Minibinder design against an IclR-type helix-turn-helix domain

This site posed a problem of mixed chemistry. Its proline, leucine and aromatic side chains lay among lysines, arginines and histidines, so a binder had to cover greasy surface while accommodating the polar and charged groups beside it. The target was an HTH iclR-type domain-containing protein from an unclassified Curtobacterium, possibly one domain of a longer chain.

Target sequence: MRISDDPPHSPTTAPEQGASAAPQTGTVQTVEKTLTILEVVADRGGATAKEVAEATGYPLPTAYRLLHALVHADYLVHHRDQKRFELGHKLRSLGALAAP

Starting binder, 66 residues: QSAYMEFAGRYPAEAKENERLLEELFDSGAPHGIFQSILREEERVETEETFEANVAKTRRAIAAAQ

Predicted starting complex, target first:
Amino acid sequence: MRISDDPPHSPTTAPEQGASAAPQTGTVQTVEKTLTILEVVADRGGATAKEVAEATGYPLPTAYRLLHALVHADYLVHHRDQKRFELGHKLRSLGALAAP
Amino acid sequence: QSAYMEFAGRYPAEAKENERLLEELFDSGAPHGIFQSILREEERVETEETFEANVAKTRRAIAAAQ
């Protein structure tokens, strides 16, 4: 399976079979995009997927993928009636551990 | 640029319908793995036929989650 988030052209160029240890460039970019999305949601006190895509310039499917991953991991909560994502309680707990 | 953005420029009506279905899929409570599988395929969309197959797959996932 490919894990690159930003291929120049062909989706078939580099199979993941040989990439056993070091992250690929696409993997690092995915982490960076995920953190960027988390910060957009935090800075705005919540956002829809469309607002995240607009603020970041990422394609909407990319925004959905990363938002869904954050919700699945409990970093965000999705309010379906408003289609909004807000910070989840996991981040409050982690913030308390990081506080002096 | 991503392959999706190039596809959306060539097939704007199909892209808009797919974005609507992705929103509905996310709101349906679809299991994480199914949702991620469909989104991974969306990043690879290269033709109208591939896109139509993903739309059909998304509709089935929405129906199964209800």

All structures and binding effects here were computed rather than measured, and they may be mistaken.

In the starting model, Y4 and M5 of the binder's first helix lay against the target's P59, with Y4 also reaching P61. The second helix set L22 against the target's P61 and Y64, and F26 against its Y64, H68, V71, H78 and F85. The third helix ran along the target's P61 to H72, making hydrogen bonds through H32, Q36 and E43. Each candidate was made by one or more swaps in the parent, meaning the best binder up to that point, and was compared with it.

1. Once N18Q was in the sequence, predicted affinity was lower. The swap lengthened an amide side chain in the binder's second helix by a methylene. Neither the asparagine nor the glutamine made lasting contact with the target, so the contacts did not explain the decline. The starting design remained the parent.

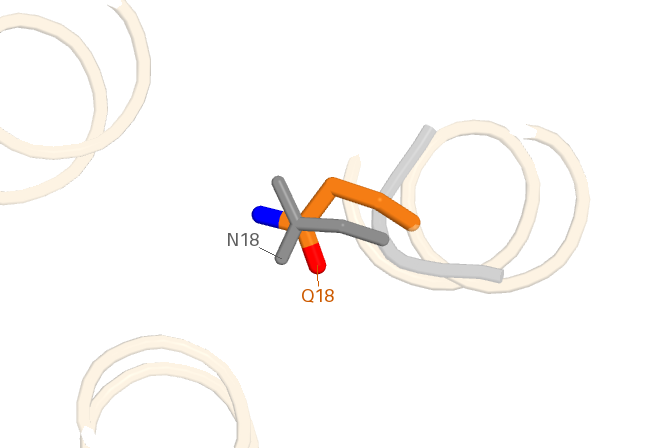
N18Q, with no target residue near enough to draw; close-ups show the old side chain in gray, the new one in orange and target residues in blue. Throughout, dashed lines are the polar contacts of just the one model drawn; a bond that most other predictions lack is treated as absent in the text.

2. The R40K variant was scored against the parent. Its predicted binding was judged far worse. R40, in the third helix, had only grazed the target's R65, and with lysine there the complex could not be modelled reliably. Lysine kept a positive charge near that arginine, but the parent had one too, so repulsion alone could not account for the drop. The swap was discarded.

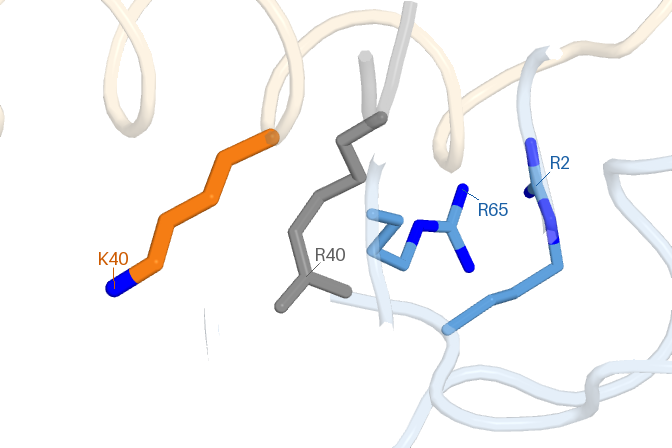
R40K laid onto the parent's pose, with the target's R2 and R65.

3. Judged against the parent, the R44Y variant's modelled hold on the target was much looser. R44, in the third helix, had no stable partner on the target, whereas the tyrosine reached the target's P61. Meanwhile the binder's M5 left the target's P59, L39 left P61, and E43 lost its hydrogen bond to T62. The ring seemed to have won its place by disturbing more useful interactions, and it was not kept.

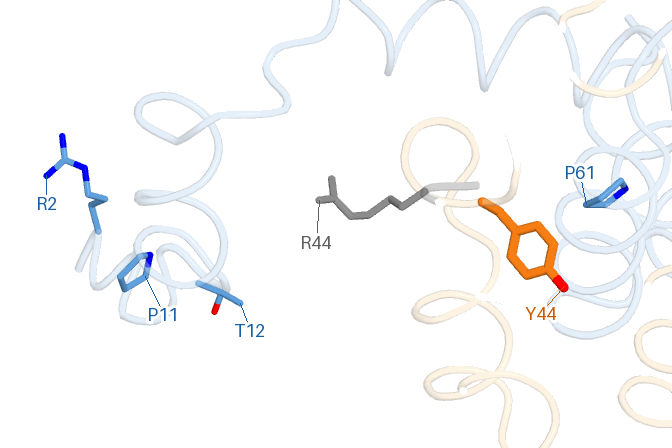
R44Y, with the target's R2, P11, T12 and P61.

4. With E46R in the sequence, expected affinity fell sharply. E46 sat in the loop after the third helix without any persistent target contact, yet the arginine variant had no dependable binding position. Reversing a charge may have made the binder less suited to a site rich in basic residues, though no direct contact supported this. The parent was unchanged.

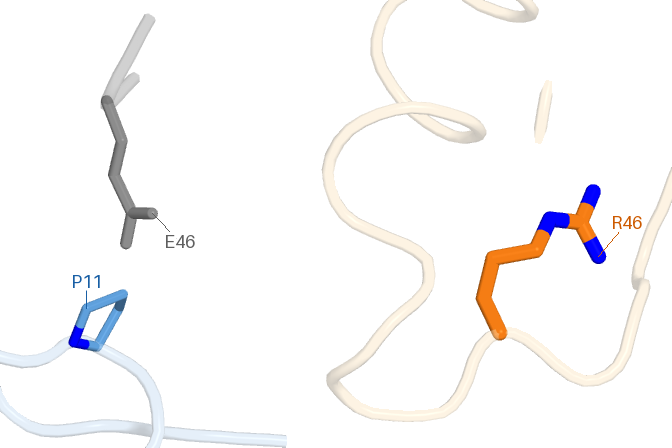
E46R laid onto the parent's pose, with the target's P11.

5. Next, Y4E was compared with the parent, and its computed binding was far worse. The tyrosine in the first helix had rested against the target's P59 and P61, and without it the binder's placement became uncertain. Aromatic faces sit well against proline rings, while a carboxylate offers them little and is costly to remove from water. That mismatch probably explained the result, and Y4 stayed.

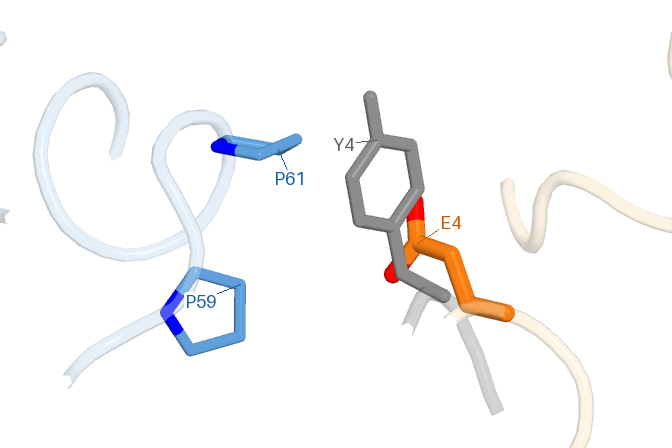
Y4E laid onto the parent's pose, with the target's P59 and P61.

6. Relative to the parent, the D27S variant's predicted grip was much weaker. D27, at the end of the second helix, had lain against the target's R80 and shared a hydrogen bond with it through the backbone. The serine variant gave no trustworthy complex. Since serine can make the same backbone bonds, the aspartate side chain presumably mattered, perhaps through its negative charge near the arginine. D27 was retained.

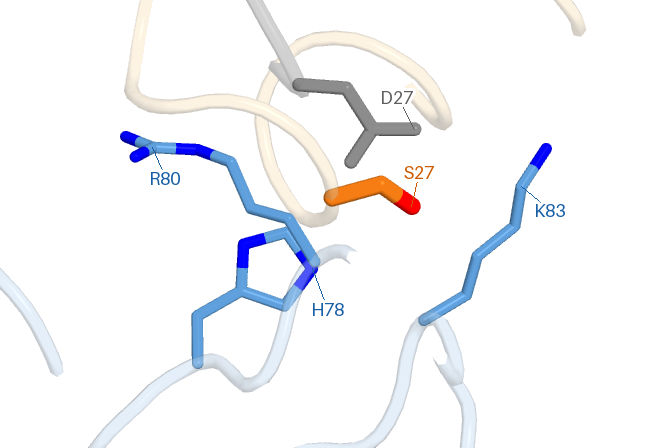
D27S laid onto the parent's pose, with the target's H78, R80 and K83.

7. Once E42W was in place, predicted affinity was higher. Both the old and the new residue at this third-helix position touched the target's P61, but tryptophan presented a broad, mostly nonpolar face where glutamate had carried a charge. Better coverage of the proline was the likely benefit, and the gain came despite the binder's E23 losing touch with the target's Y64. This candidate became the parent.

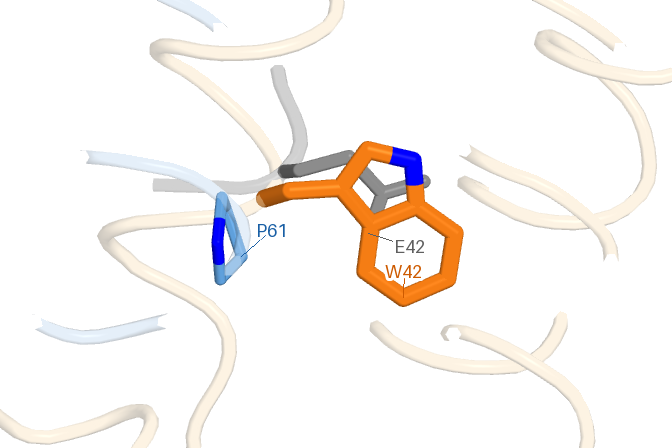
E42W, with the target's P61.

8. The L22D variant was set against that parent, and its modelled binding was judged far worse. L22, in the second helix, had nestled among the target's L60, P61 and Y64. With aspartate, no convincing arrangement of the complex emerged. A short, charged side chain would be expected both to leave this greasy patch underfilled and to resist burial in it. The leucine stayed.

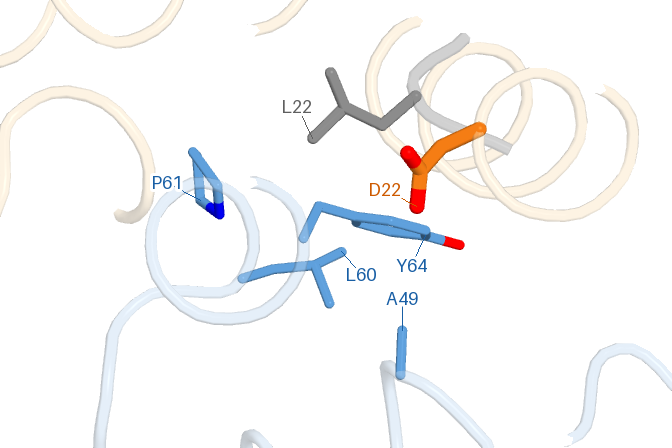
L22D laid onto the parent's pose, with the target's A49, L60, P61 and Y64.

9. Judged against the parent, the L39M variant's predicted hold was firmer. Methionine, in the middle of the third helix, met the same target residues as leucine had: P61, Y64 and R65. Its longer, unbranched chain may have followed that surface more closely while keeping the contact nonpolar. M39 was carried forward alongside W42.

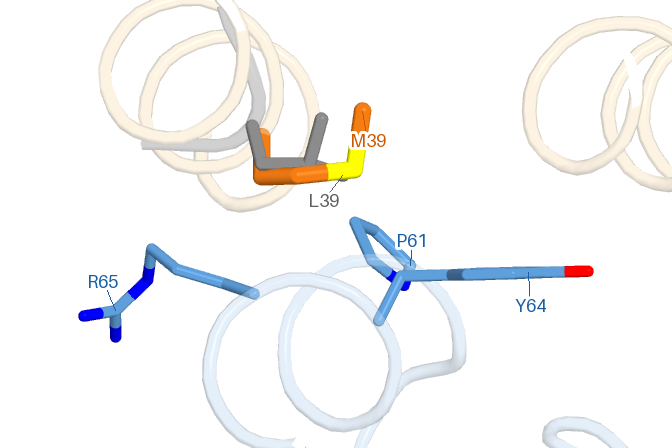
L39M, with the target's P61, Y64 and R65.

10. After E43I was introduced, computed affinity was lower. The glutamate, in the third helix, had touched the target's P61 and T62, accepted a hydrogen bond from T62 and formed a salt bridge with R65. Isoleucine still touched P61 and T62 but could make neither polar interaction. Nonpolar contact apparently did not compensate, and the parent kept E43.

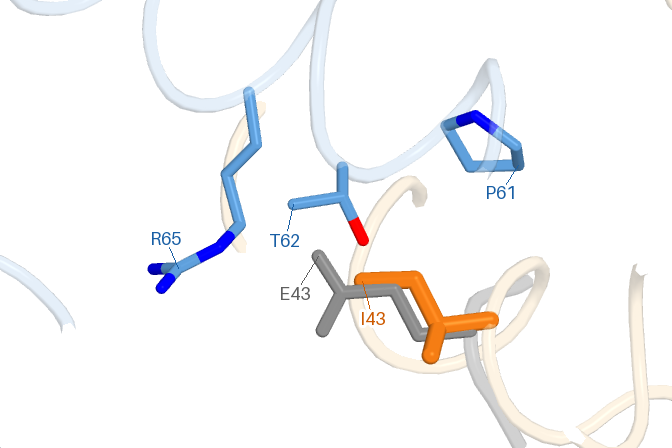
E43I, with the target's P61, T62 and R65.

11. A variant combining A8F, F26Y, R40M and T47S was scored against the parent. Its predicted binding was judged better. In the third helix, M40 stayed against the target's R65 without the like charge that R40 had brought close to it. In the second, Y26 met the target's Y64, H68, H78 and F85 just as F26 had. Position 8 in the first helix and position 47 in a loop made no lasting target contact before or after, while the binder's S2 newly reached the target's P59. Relief of repulsion was a plausible contributor, but no single swap could be credited. All four entered the new parent.

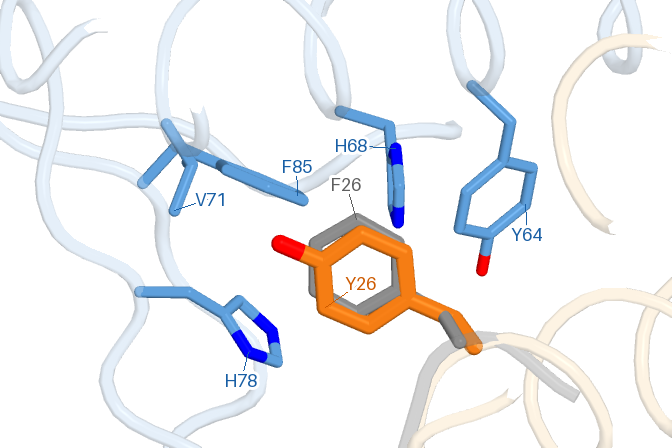
F26Y, with the target's Y64, H68, V71, H78 and F85.

12. Compared with the parent, the W42I variant's expected hold was far looser. The tryptophan had covered the target's P61, and the isoleucine variant could not be placed on the target with any certainty. Lost bulk was unlikely to be the whole reason, because glutamate had supported a bound model earlier. Isoleucine branches next to the backbone, and may have lacked the reach of both or fitted the helix less well. W42 remained.

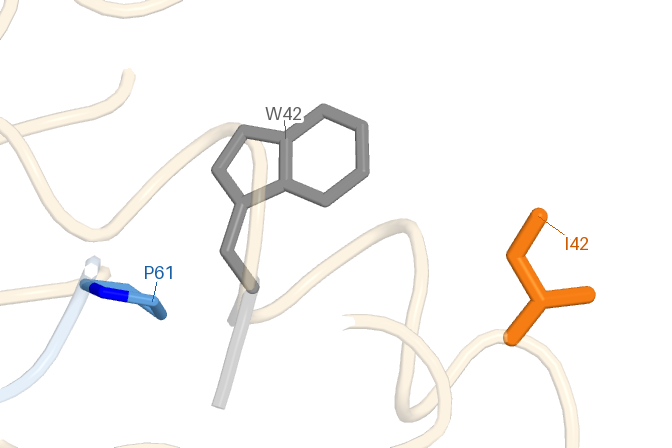
W42I laid onto the parent's pose, with the target's P61.

13. Once A30V was in the sequence, predicted affinity was essentially unchanged. This residue lay in the loop between the second and third helices, and both alanine and valine merely brushed the target's H68. The added methyl groups seemed to find little to cover, and the parent kept its alanine.

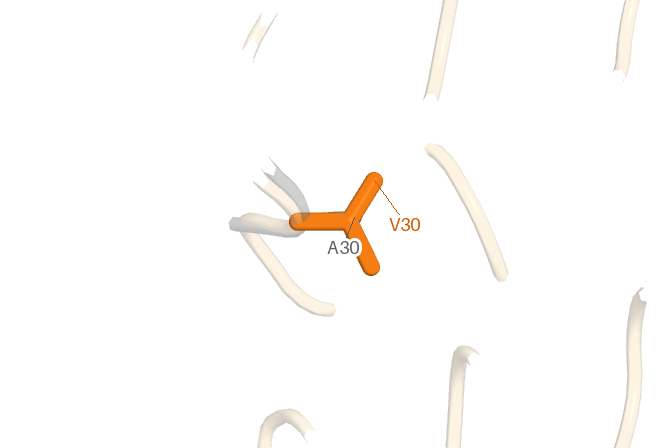
A30V, with no target residue near enough to draw.

14. The E23M variant was assessed against the parent, and its computed binding was far worse. E23, in the second helix, had lain along the target's K83 and formed a salt bridge with it. The methionine variant had no reliable docked position. Methionine could imitate the length of glutamate but not its charge, which suggested that the ion pair was important. E23 was kept.

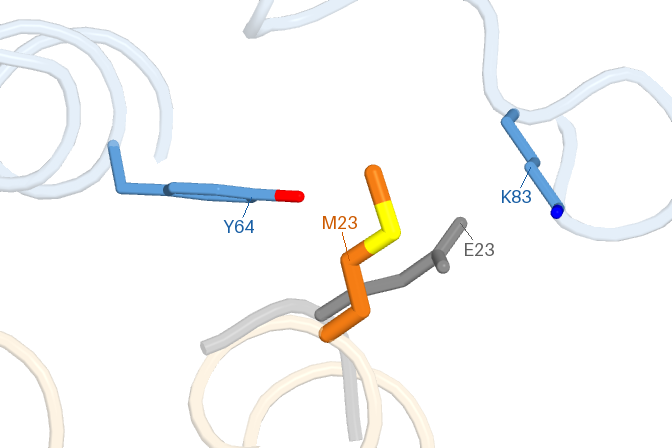
E23M laid onto the parent's pose, with the target's Y64 and K83.

15. Judged against the parent, a variant carrying S2F, Y26G, M40I and E43L had a much looser modelled hold. Near the binder's N-terminus, F2 did not maintain the serine's contact with the target's P59. G26 only skimmed the target's H68, H78 and R80, where tyrosine had filled the space among Y64, H68, H78 and F85. I40 still touched the target's R65, but L43 lay against P59 and P61, giving up the hydrogen bond to T62 and the salt bridge to R65. The binder's H32 also lost its hydrogen bond to the target's H68 and its contact with H68 and A69. The missing ring and carboxylate were likely causes, though the effects could not be separated. None of these swaps was kept.

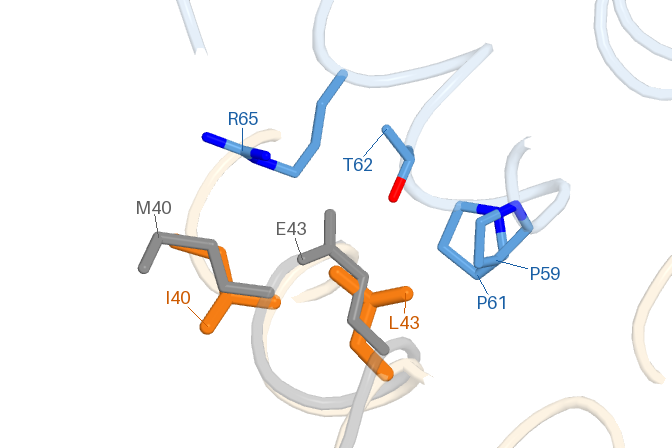
E43L and M40I, with the target's P59, P61, T62 and R65.

16. With Y26F in the sequence, predicted affinity was about the same. Returning this second-helix position to phenylalanine preserved its contacts with the target's Y64, H68, H78 and F85. The hydroxyl therefore appeared dispensable, and F26Y had probably contributed little to the gain in candidate 11. The parent stood, with Y26.

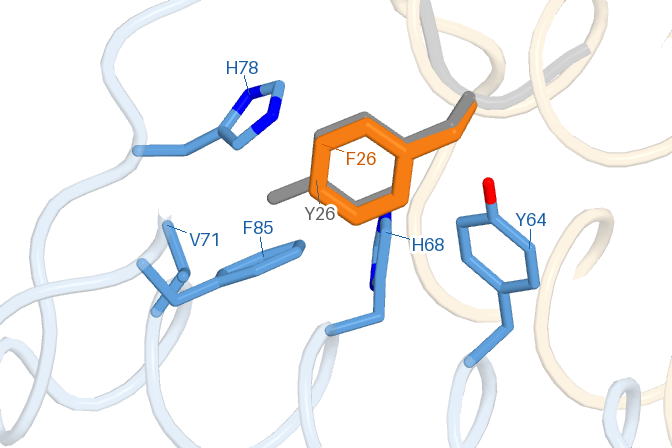
Y26F, with the target's Y64, H68, V71, H78 and F85.

The best design overall was candidate 11, which differed from the start by A8F, F26Y, L39M, R40M, E42W and T47S. It was predicted to bind far better than the starting design, and its interface was modelled with confidence.

Final sequence: QSAYMEFFGRYPAEAKENERLLEELYDSGAPHGIFQSIMMEWERVESEETFEANVAKTRRAIAAAQ

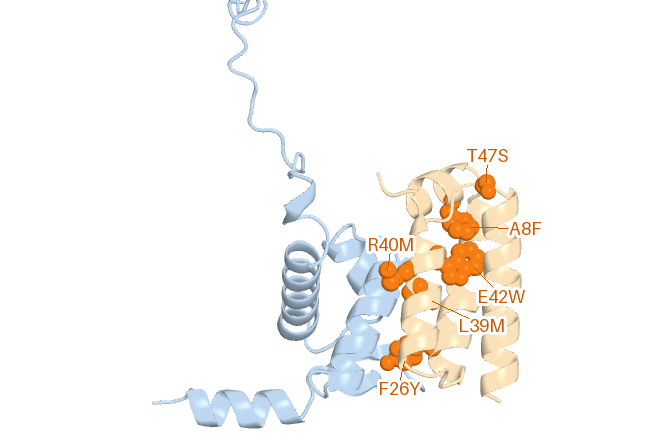
The whole final complex, with the target in pale blue, the binder in pale orange and the side chains that differ from the start as orange spheres.

The predictions favored a binder that covered the target's P59, L60, P61 and Y64 with well-fitted aromatic and nonpolar side chains: tyrosine at binder position 4, leucine at 22, methionine at 39 and tryptophan at 42. Position 26 suited an aromatic ring, either phenylalanine or tyrosine, among the target's Y64, H68, H78 and F85. Around this core they favored acidic residues facing the target's basic ones, with E23 at K83, D27 at R80, and E43 at R65 and T62. An uncharged residue at binder position 40 looked helpful, but was tried only in combination. The final model also paired the binder's E19 with the target's K50 and hydrogen-bonded H32 to H68 and Q36 to the R65 backbone, although those positions were never varied.

The predictions went against putting carboxylates at binder positions 4 or 22, removing them from 23, 27 or 43, and using lysine at 40, isoleucine at 42, or a ring at 44 that unsettled existing contacts. Even positions with no lasting target contact, such as 18 and 46, were not necessarily free to change.